User: This site on a thiamine-binding protein domain-containing protein mixes nonpolar side chains with exposed backbone and charged groups. How can a helical minibinder of 65 residues cover the greasy parts while satisfying the polar ones?

Target: MLASFTILPFGVGEELKEHVAAVVALVADSGMDYRLGAMQTTIEGEQAEVMALIMRCHELMMERAPRVLTSITMDDRRGATGRLRGKVSDVEDVLLRGLEHE

Starting binder: SEEERAARVAQIFADFEAELARLGREFRRAREVHGVPPDEVAEQGKAKEKLMVDHFLDRLEAALS

Backbone model:
Amino acid sequence: MLASFTILPFGVGEELKEHVAAVVALVADSGMDYRLGAMQTTIEGEQAEVMALIMRCHELMMERAPRVLTSITMDDRRGATGRLRGKVSDVEDVLLRGLEHE
Amino acid sequence: SEEERAARVAQIFADFEAELARLGREFRRAREVHGVPPDEVAEQGKAKEKLMVDHFLDRLEAALS
């Protein structure tokens, strides 16, 4: 399963960078194939593992914000694997560093 | 080459525009479908936009160095 998701916390004020960085770190430490964008994260793996990781990210944000809106798009193609290529690029590295330092 | 740098810069702008459009759609949905108060949507929209601008500027600096 390939899935993309966006996690939007509300009521957190100026601490958004730290909260987003915590979610990014959770995805990076998961061992799943992933790709980071500025607004969404894409992951690929077994259906149960993908959904469990997304739920953990949502729950992590719920510990930090009083309200969280999470949007999920599942792109499941029978028999397809390895649709994400390369987990680290210059773009992804810059994004991770920017989130961690600010 | 200069052409490769220009192509990278163009992609950085295209990515930024696409992500801004996504931000607008997600915050409109939060307001209109999920009933998040407009003041909260605006506050998080401003904070998220700042993060996206900072990321965009970091990408530009890397591409131009």

Advisor: We can compare each variant with the parent sequence, meaning the best binder so far. All structures and binding outcomes here are computed predictions, with no experiments behind them.

User: Binder Leu51, in helix 2, rests against target Leu16 and Lys17. With Leu51→Glu, would the complex be more or less stable?

Advisor: About equally stable, as predicted, so the parent sequence stays. Glutamate only grazes target Leu16, Val20 and Ala38, which suggests that leucine contributes little here.

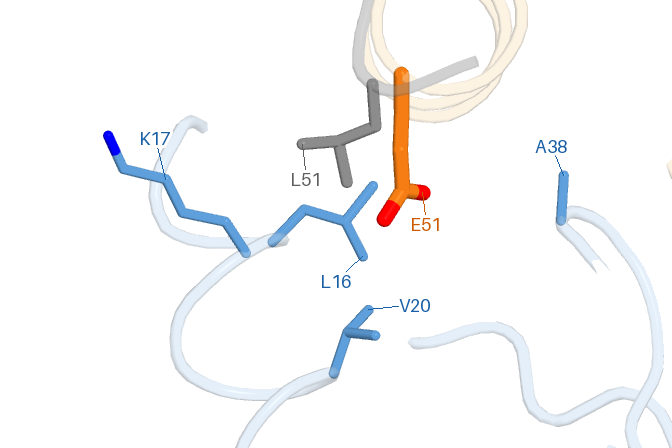
Leu51→Glu near target Leu16, Lys17, Val20 and Ala38, with the old side chain gray, the new one orange and target residues blue. Only one of the repeated predictions is pictured each time, with dashes for its possible hydrogen bonds; a bond that most other predictions lack is treated as absent in the text.

User: Binder Arg22, in helix 1, touches target Met39 and hydrogen-bonds to Gln40. Assume Arg22→Leu is introduced. Is binding predicted to drop?

Advisor: No, it's predicted to rise sharply, and the mutation is carried forward. Leucine fits against target Thr6, Met39 and Gln40, while binder Glu19 gains a hydrogen bond to the target's Gln40 backbone. A compact nonpolar side chain probably suits this patch better than a long, charged one.

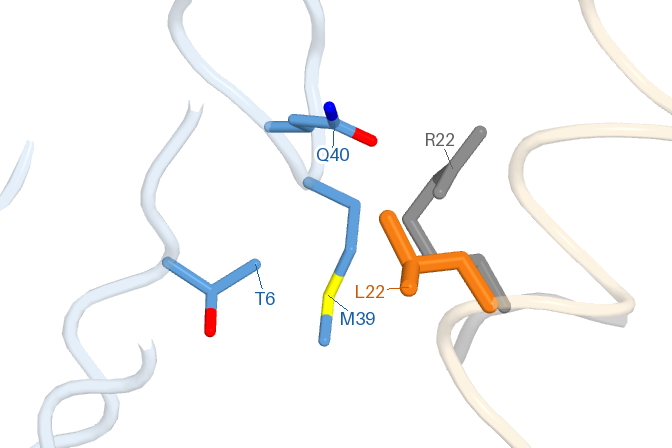
Arg22→Leu beside target Thr6, Met39 and Gln40.

User: Binder Ala30 touches target Phe10, Ala47 touches target Leu16, and His55 meets target Ala38 and Leu95. Does Ala30→Phe/Ala47→Val/His55→Trp bind more tightly or more loosely?

Advisor: Far more loosely, by prediction, and the binder cannot be placed reliably. Three larger side chains may crowd the interface, but none can be singled out.

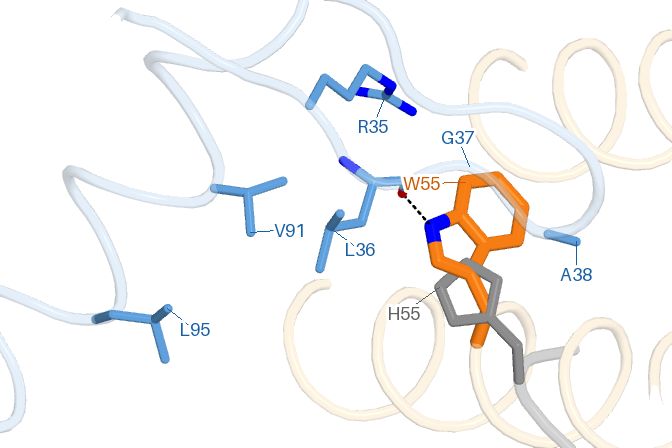
His55→Trp near target Ala38, Val91 and Leu95.

User: Binder Gln44 contacts target Pro9, Phe10 and Leu16, and Leu51 now contacts target Val20. Does Gln44→Ala/Leu51→Tyr improve binding?

Advisor: Yes, predicted binding improves, and both mutations join the parent sequence. Alanine keeps only target Phe10, while tyrosine spans target Leu16, Lys17, Val20 and Ala38. The ring plausibly covers this surface more fully, though either mutation could contribute.

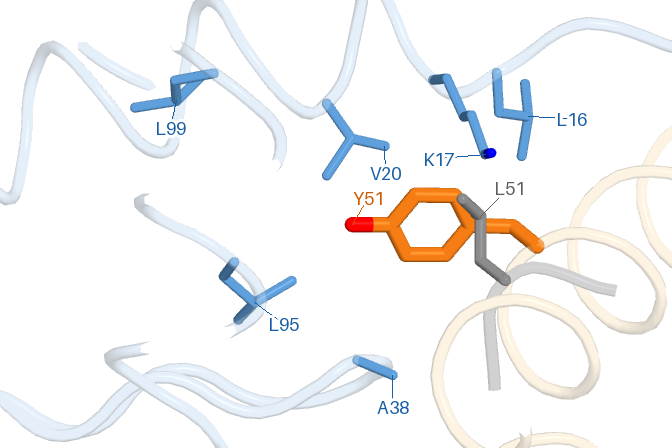
Leu51→Tyr among target Leu16, Lys17, Val20 and Ala38.

User: Binder Glu40 grazes target Phe10, and Glu43 grazes target Gly11 and Gly13. Binder Lys48 lies against target Leu16 and Met39 and hydrogen-bonds to the Ala38 backbone. Is Glu40→Asp/Glu43→Gln/Lys48→Gln a stronger or weaker candidate?

Advisor: Neither; it is modelled as equivalent and is not kept. Binder Asp40 remains peripheral, Gln43 bonds to the target's Gly13 backbone, and Gln48 reproduces lysine's contacts. Position 48 may not require a charge.

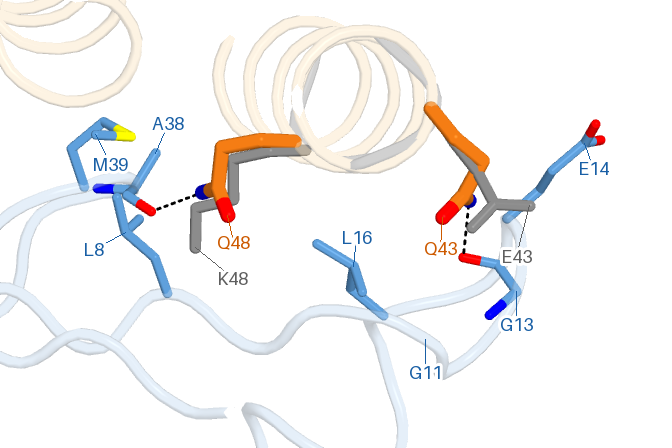
Lys48→Gln and Glu43→Gln with target Gly13, Leu16, Ala38 and Met39.

User: Binder Glu19 lies along target Gly37 to Met39 and hydrogen-bonds to the backbone of Ala38, Met39 and Gln40. Binder Lys46 skims target Glu14. With Glu19→Asn/Lys46→Arg, would the complex be more or less stable?

Advisor: About equally stable in the prediction, so neither is adopted. Asparagine retains only contact with target Met39, while arginine forms a salt bridge with target Glu14. The effects may offset each other, or both may be small.

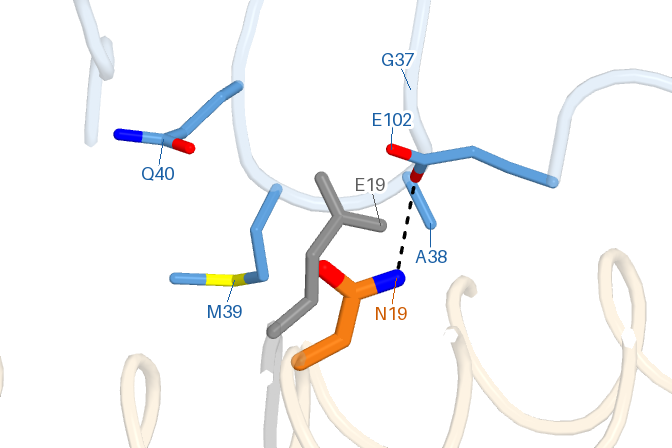
Glu19→Asn beside target Gly37, Ala38, Met39 and Gln40.

User: Besides those Glu19 contacts, binder Leu23 touches target Met39, and Phe27 touches target Leu8 and Phe10. Assume Glu19→Val/Leu23→Ile/Phe27→Val is introduced. Is binding predicted to drop?

Advisor: Yes, it's predicted to drop steeply. Binder Val19 and Ile23 touch target Met39, but the backbone bonds from position 19 vanish and Val27 finds no steady partner. All three replacements branch at the beta carbon, which may also destabilize helix 1.

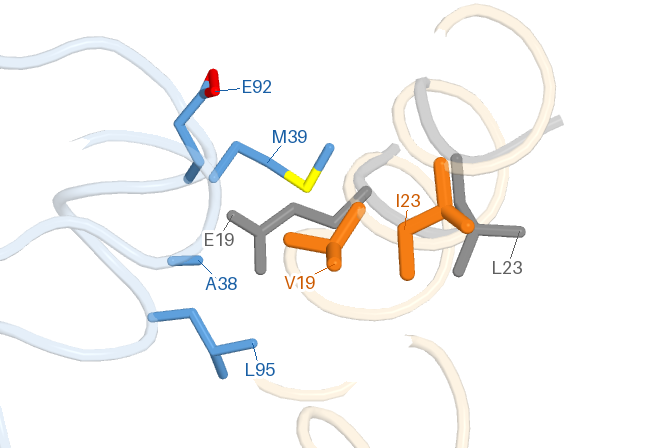
Glu19→Val and Leu23→Ile near target Ala38 and Met39, with the old binder laid onto the new pose.

User: Does Glu19→Thr alone, replacing that same backbone-bonding glutamate, improve binding?

Advisor: No, it makes predicted binding worse. Threonine touches only target Met39. Asparagine loses the same hydrogen bonds in a variant that holds level, so threonine's branched shape may be part of the cost.

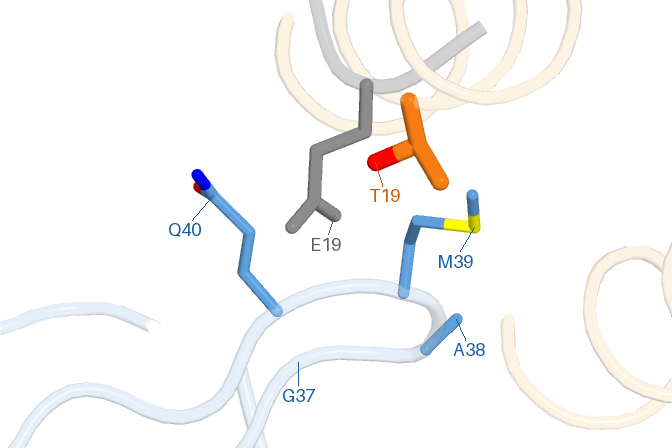
Glu19→Thr beside target Gly37, Ala38, Met39 and Gln40.

User: Binder Tyr51 covers target Leu16, Lys17, Val20 and Ala38. Would Tyr51→Trp be a stronger or weaker candidate?

Advisor: Much weaker, according to the prediction. Tryptophan keeps three of those partners but loses target Leu16, and binder Ala47 loses target Glu14. The bulkier ring may fit poorly, though these modest changes hardly explain so large a drop.

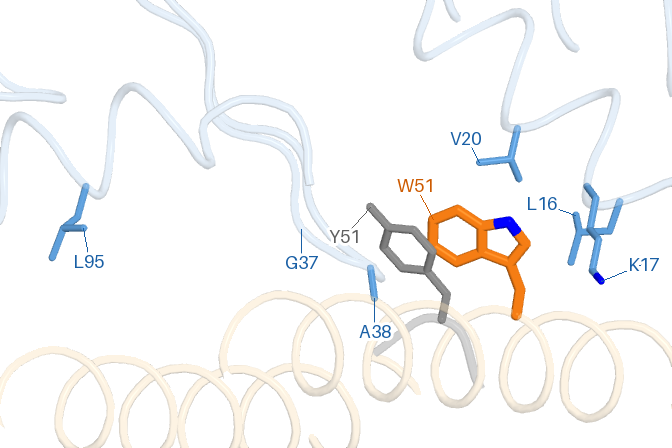
Tyr51→Trp among target Leu16, Lys17, Val20 and Ala38.

User: Binder His34 makes a backbone hydrogen bond with target Arg67 and touches Leu69. Does His34→Phe/Tyr51→Leu, which also replaces that tyrosine, bind more tightly or more loosely?

Advisor: More loosely, as modelled. Phenylalanine preserves histidine's contacts, whereas leucine gives up target Ala38. That fits a preference for tyrosine at position 51, without isolating it.

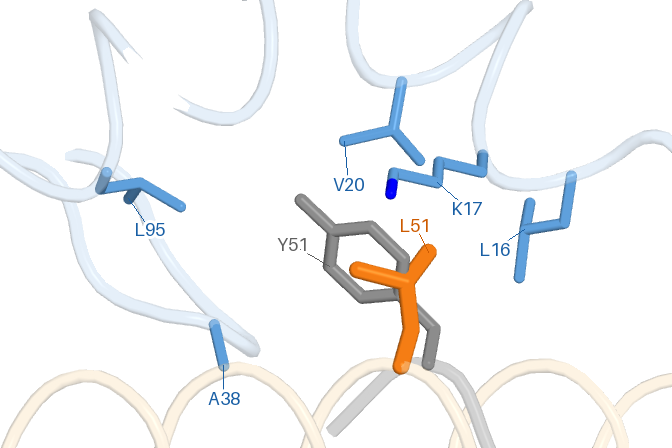
Tyr51→Leu among target Leu16, Lys17, Val20 and Ala38.

User: Binder Leu22 meets target Thr6, Met39 and Gln40, while binder Ala63 has no lasting contact. Does Leu22→Met/Ala63→Lys improve binding?

Advisor: No, computed binding worsens. Methionine loses target Thr6, and lysine finds no steady partner. Leucine's shape may fit better at 22, although an indirect effect from position 63 remains possible.

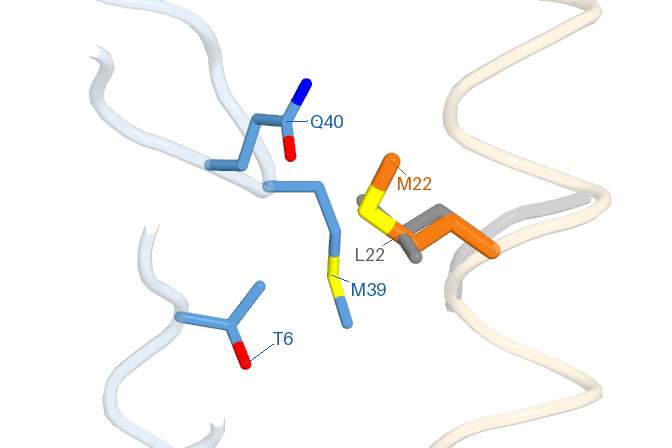
Leu22→Met beside target Thr6, Met39 and Gln40.

User: Binder Leu23, Lys48 and Met52 all touch target Met39. The latter two also engage target Ala38, and the lysine reaches target Leu16. With Leu23→His/Lys48→Ser/Met52→Ser, would the complex be more or less stable?

Advisor: It's expected to be less stable. Histidine makes no consistent contact, both serines scarcely reach the target, and lysine's hydrogen bond disappears. Stripping the nonpolar cover from target Met39 is a likely cause.

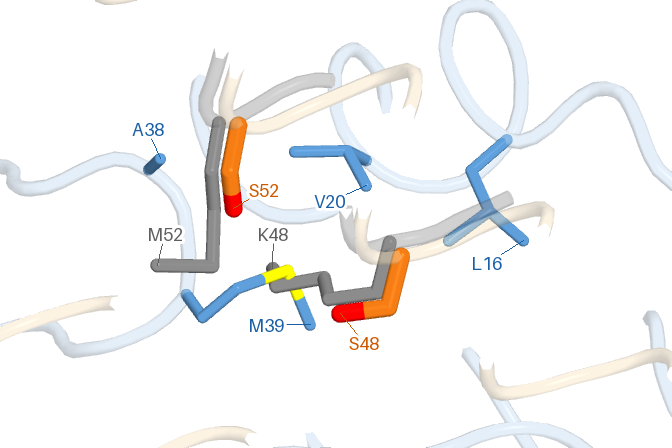
Lys48→Ser and Met52→Ser near target Leu16, Val20, Ala38 and Met39.

User: Binder Leu22 holds its patch around target Met39, which binder Glu26 also touches while hydrogen-bonding to target Ser71. Assume Leu22→Tyr/Glu26→Asn is introduced. Is binding predicted to drop?

Advisor: Yes, the predicted drop is large. Yet tyrosine keeps leucine's partners, and asparagine still bonds to target Ser71, trading Met39 for Leu8. Elsewhere, binder Ala30 loses target Phe10 and Tyr51 loses target Leu16, hinting that the helices sit less well.

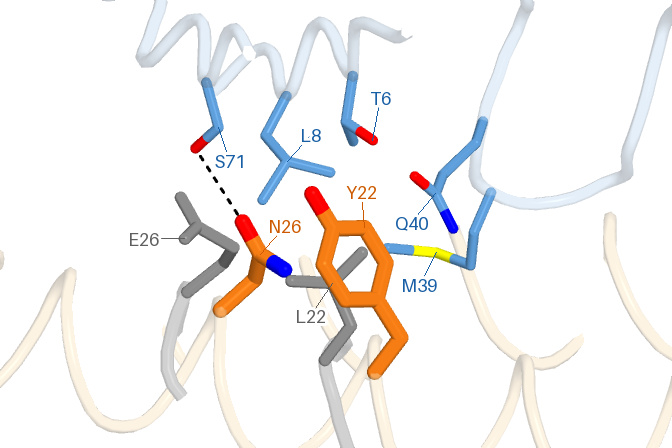
Leu22→Tyr/Glu26→Asn with target Thr6, Leu8, Met39, Gln40 and Ser71.

User: Binder Met52 rests on target Ala38 and Met39. Does Met52→Ile bind more tightly or more loosely?

Advisor: Neither; it's predicted to bind about as well, so the parent sequence stays. Isoleucine keeps target Met39. Binder Glu19 loses its bonds to the target's Met39 and Gln40 backbone, suggesting that those two are dispensable.

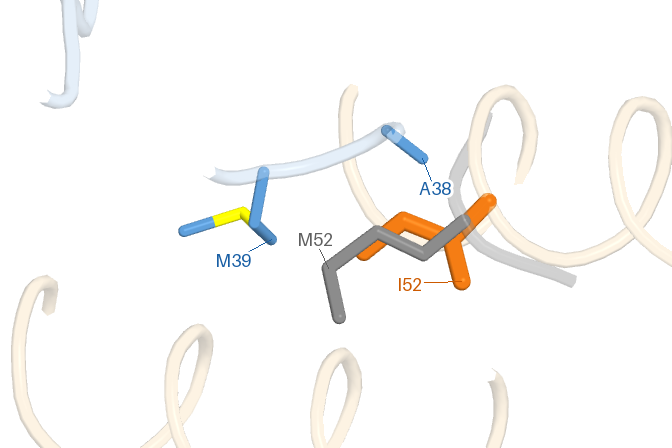
Met52→Ile beside target Ala38 and Met39.

User: Binder Lys46 only brushes target Glu14. Does Lys46→Arg by itself improve binding?

Advisor: No, it's computed to be roughly neutral and is not adopted. Arginine lies against target Glu14 and forms a salt bridge, while binder Arg29 loses its bond to target Ser71. Competition from water may limit what the charge pair is worth.

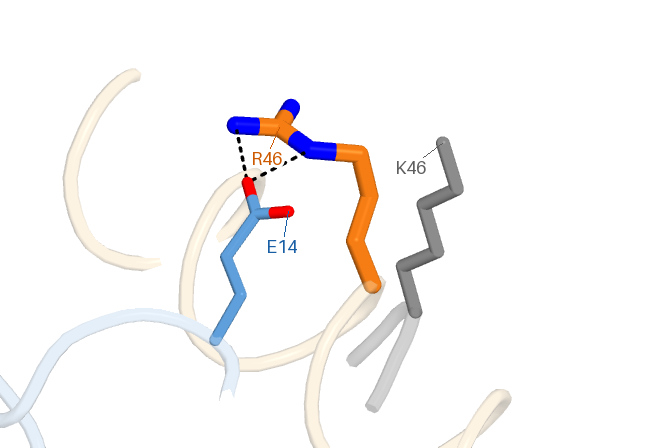
Lys46→Arg beside target Glu14.

User: Binder His34 engages target Arg67 and Leu69, and Ala47 touches target Glu14 and Leu16. Would His34→Trp/Ala47→Tyr be a stronger or weaker candidate?

Advisor: Weaker, the prediction suggests. Both positions keep their partners and tyrosine adds target Gly13. Binder Arg29 loses its bond to target Ser71, but that also happens with the neutral Lys46→Arg, so the contacts leave this decline unexplained.

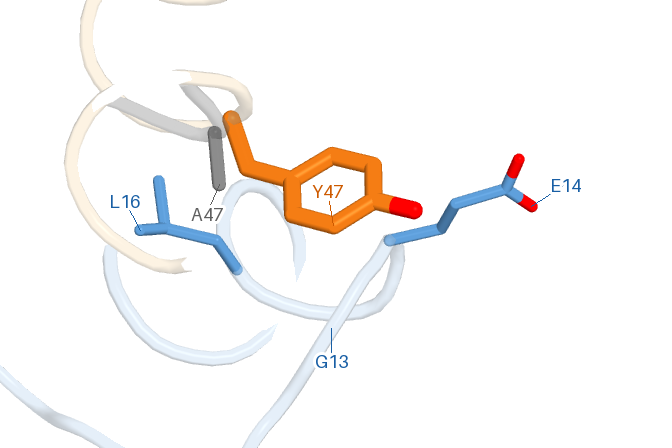
Ala47→Tyr beside target Gly13, Glu14 and Leu16.

User: Binder Phe27 touches target Leu8 and Phe10, Lys46 skims target Glu14, and Met52 meets target Ala38 and Met39. With Phe27→Leu/Lys46→Arg/Met52→Ile, would the complex be more or less stable?

Advisor: More stable, by prediction, and all three are carried forward. Leucine only grazes target Leu8, arginine pairs with target Glu14, and isoleucine touches target Met39. Binder Lys48 now reaches target Leu8 too. The mutations at 46 and 52 are each neutral alone, which points to Leu27 or to the combination, perhaps letting the helices settle better.

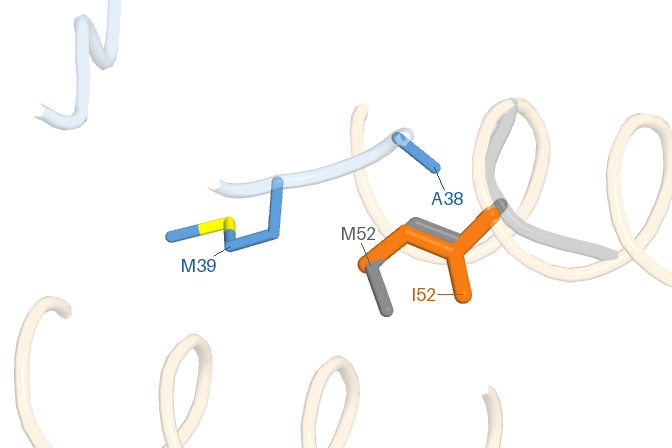
Met52→Ile next to target Ala38 and Met39.

User: Binder Ala30 touches target Phe10. Binder Lys48 contacts target Leu8, Leu16, Met39 and the Ala38 backbone, and Tyr51 covers target Lys17, Val20 and Ala38. Assume Ala30→Phe/Lys48→Tyr/Tyr51→Ser is introduced. Is binding predicted to drop?

Advisor: Yes, it's predicted to fall a long way. Phenylalanine reaches target Leu8, Phe10 and Leu69, and the new tyrosine meets target Leu8, Pro9 and Leu16. However, position 48 loses its hydrogen bond, serine hardly reaches target Ala38, and the salt bridge to target Glu14 breaks. These losses, or crowding by the new rings, probably outweigh the added contacts.

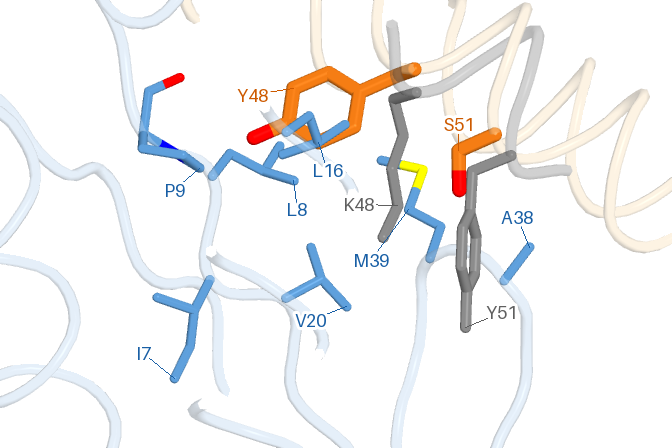
Lys48→Tyr and Tyr51→Ser among target Leu8, Pro9, Leu16, Val20, Ala38 and Met39.

User: Which design ranks highest overall?

Advisor: The one carrying Arg22→Leu/Phe27→Leu/Gln44→Ala/Lys46→Arg/Leu51→Tyr/Met52→Ile. Its predicted binding is far better than the starting binder's, and its interface is modelled with confidence.

Its sequence: SEEERAARVAQIFADFEAELALLGRELRRAREVHGVPPDEVAEAGRAKEKYIVDHFLDRLEAALS

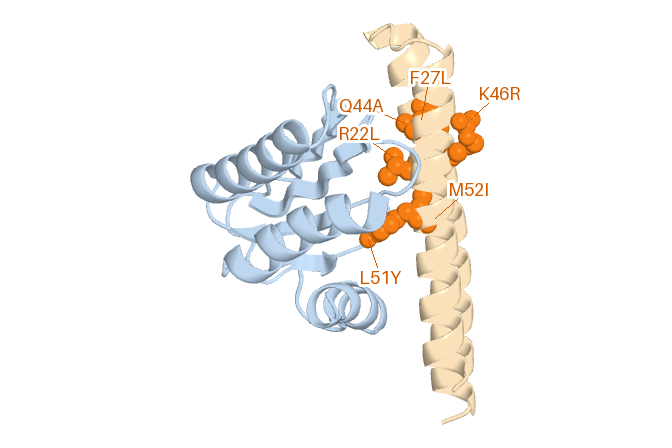
The whole complex, with the target pale blue, the binder pale orange and side chains that differ from the start as orange spheres.

User: What does this target want from a binder?

Advisor: The predictions favor nonpolar cover around target Met39, supplied by binder Leu22, Leu23 and isoleucine or methionine at 52. Leucine at 22 has the clearest support from a single mutation. They also favor tyrosine at 51, against target Lys17, Val20 and Ala38, although its gain comes paired with binder Ala44.

The target's Ala38 backbone appears to suit long side chains with polar tips, such as binder Glu19 and lysine or glutamine at 48. Further out, binder Glu26 and Arg29 bond to target Ser71, His34 engages target Arg67 and Leu69, and His55 covers target Val91, Val94 and Leu95. The salt bridge from binder Arg46 adds little alone.

The predictions disfavor tryptophan at binder position 51 and threonine at 19. Combined mutations also argue, less specifically, against enlarging binder Ala30 or Ala47, shrinking 48, 51 or 52 to serine, and loading helix 1 with beta-branched residues. Overall, they favor side chains sized to the available space, since extra bulk can add contacts without improving predicted binding.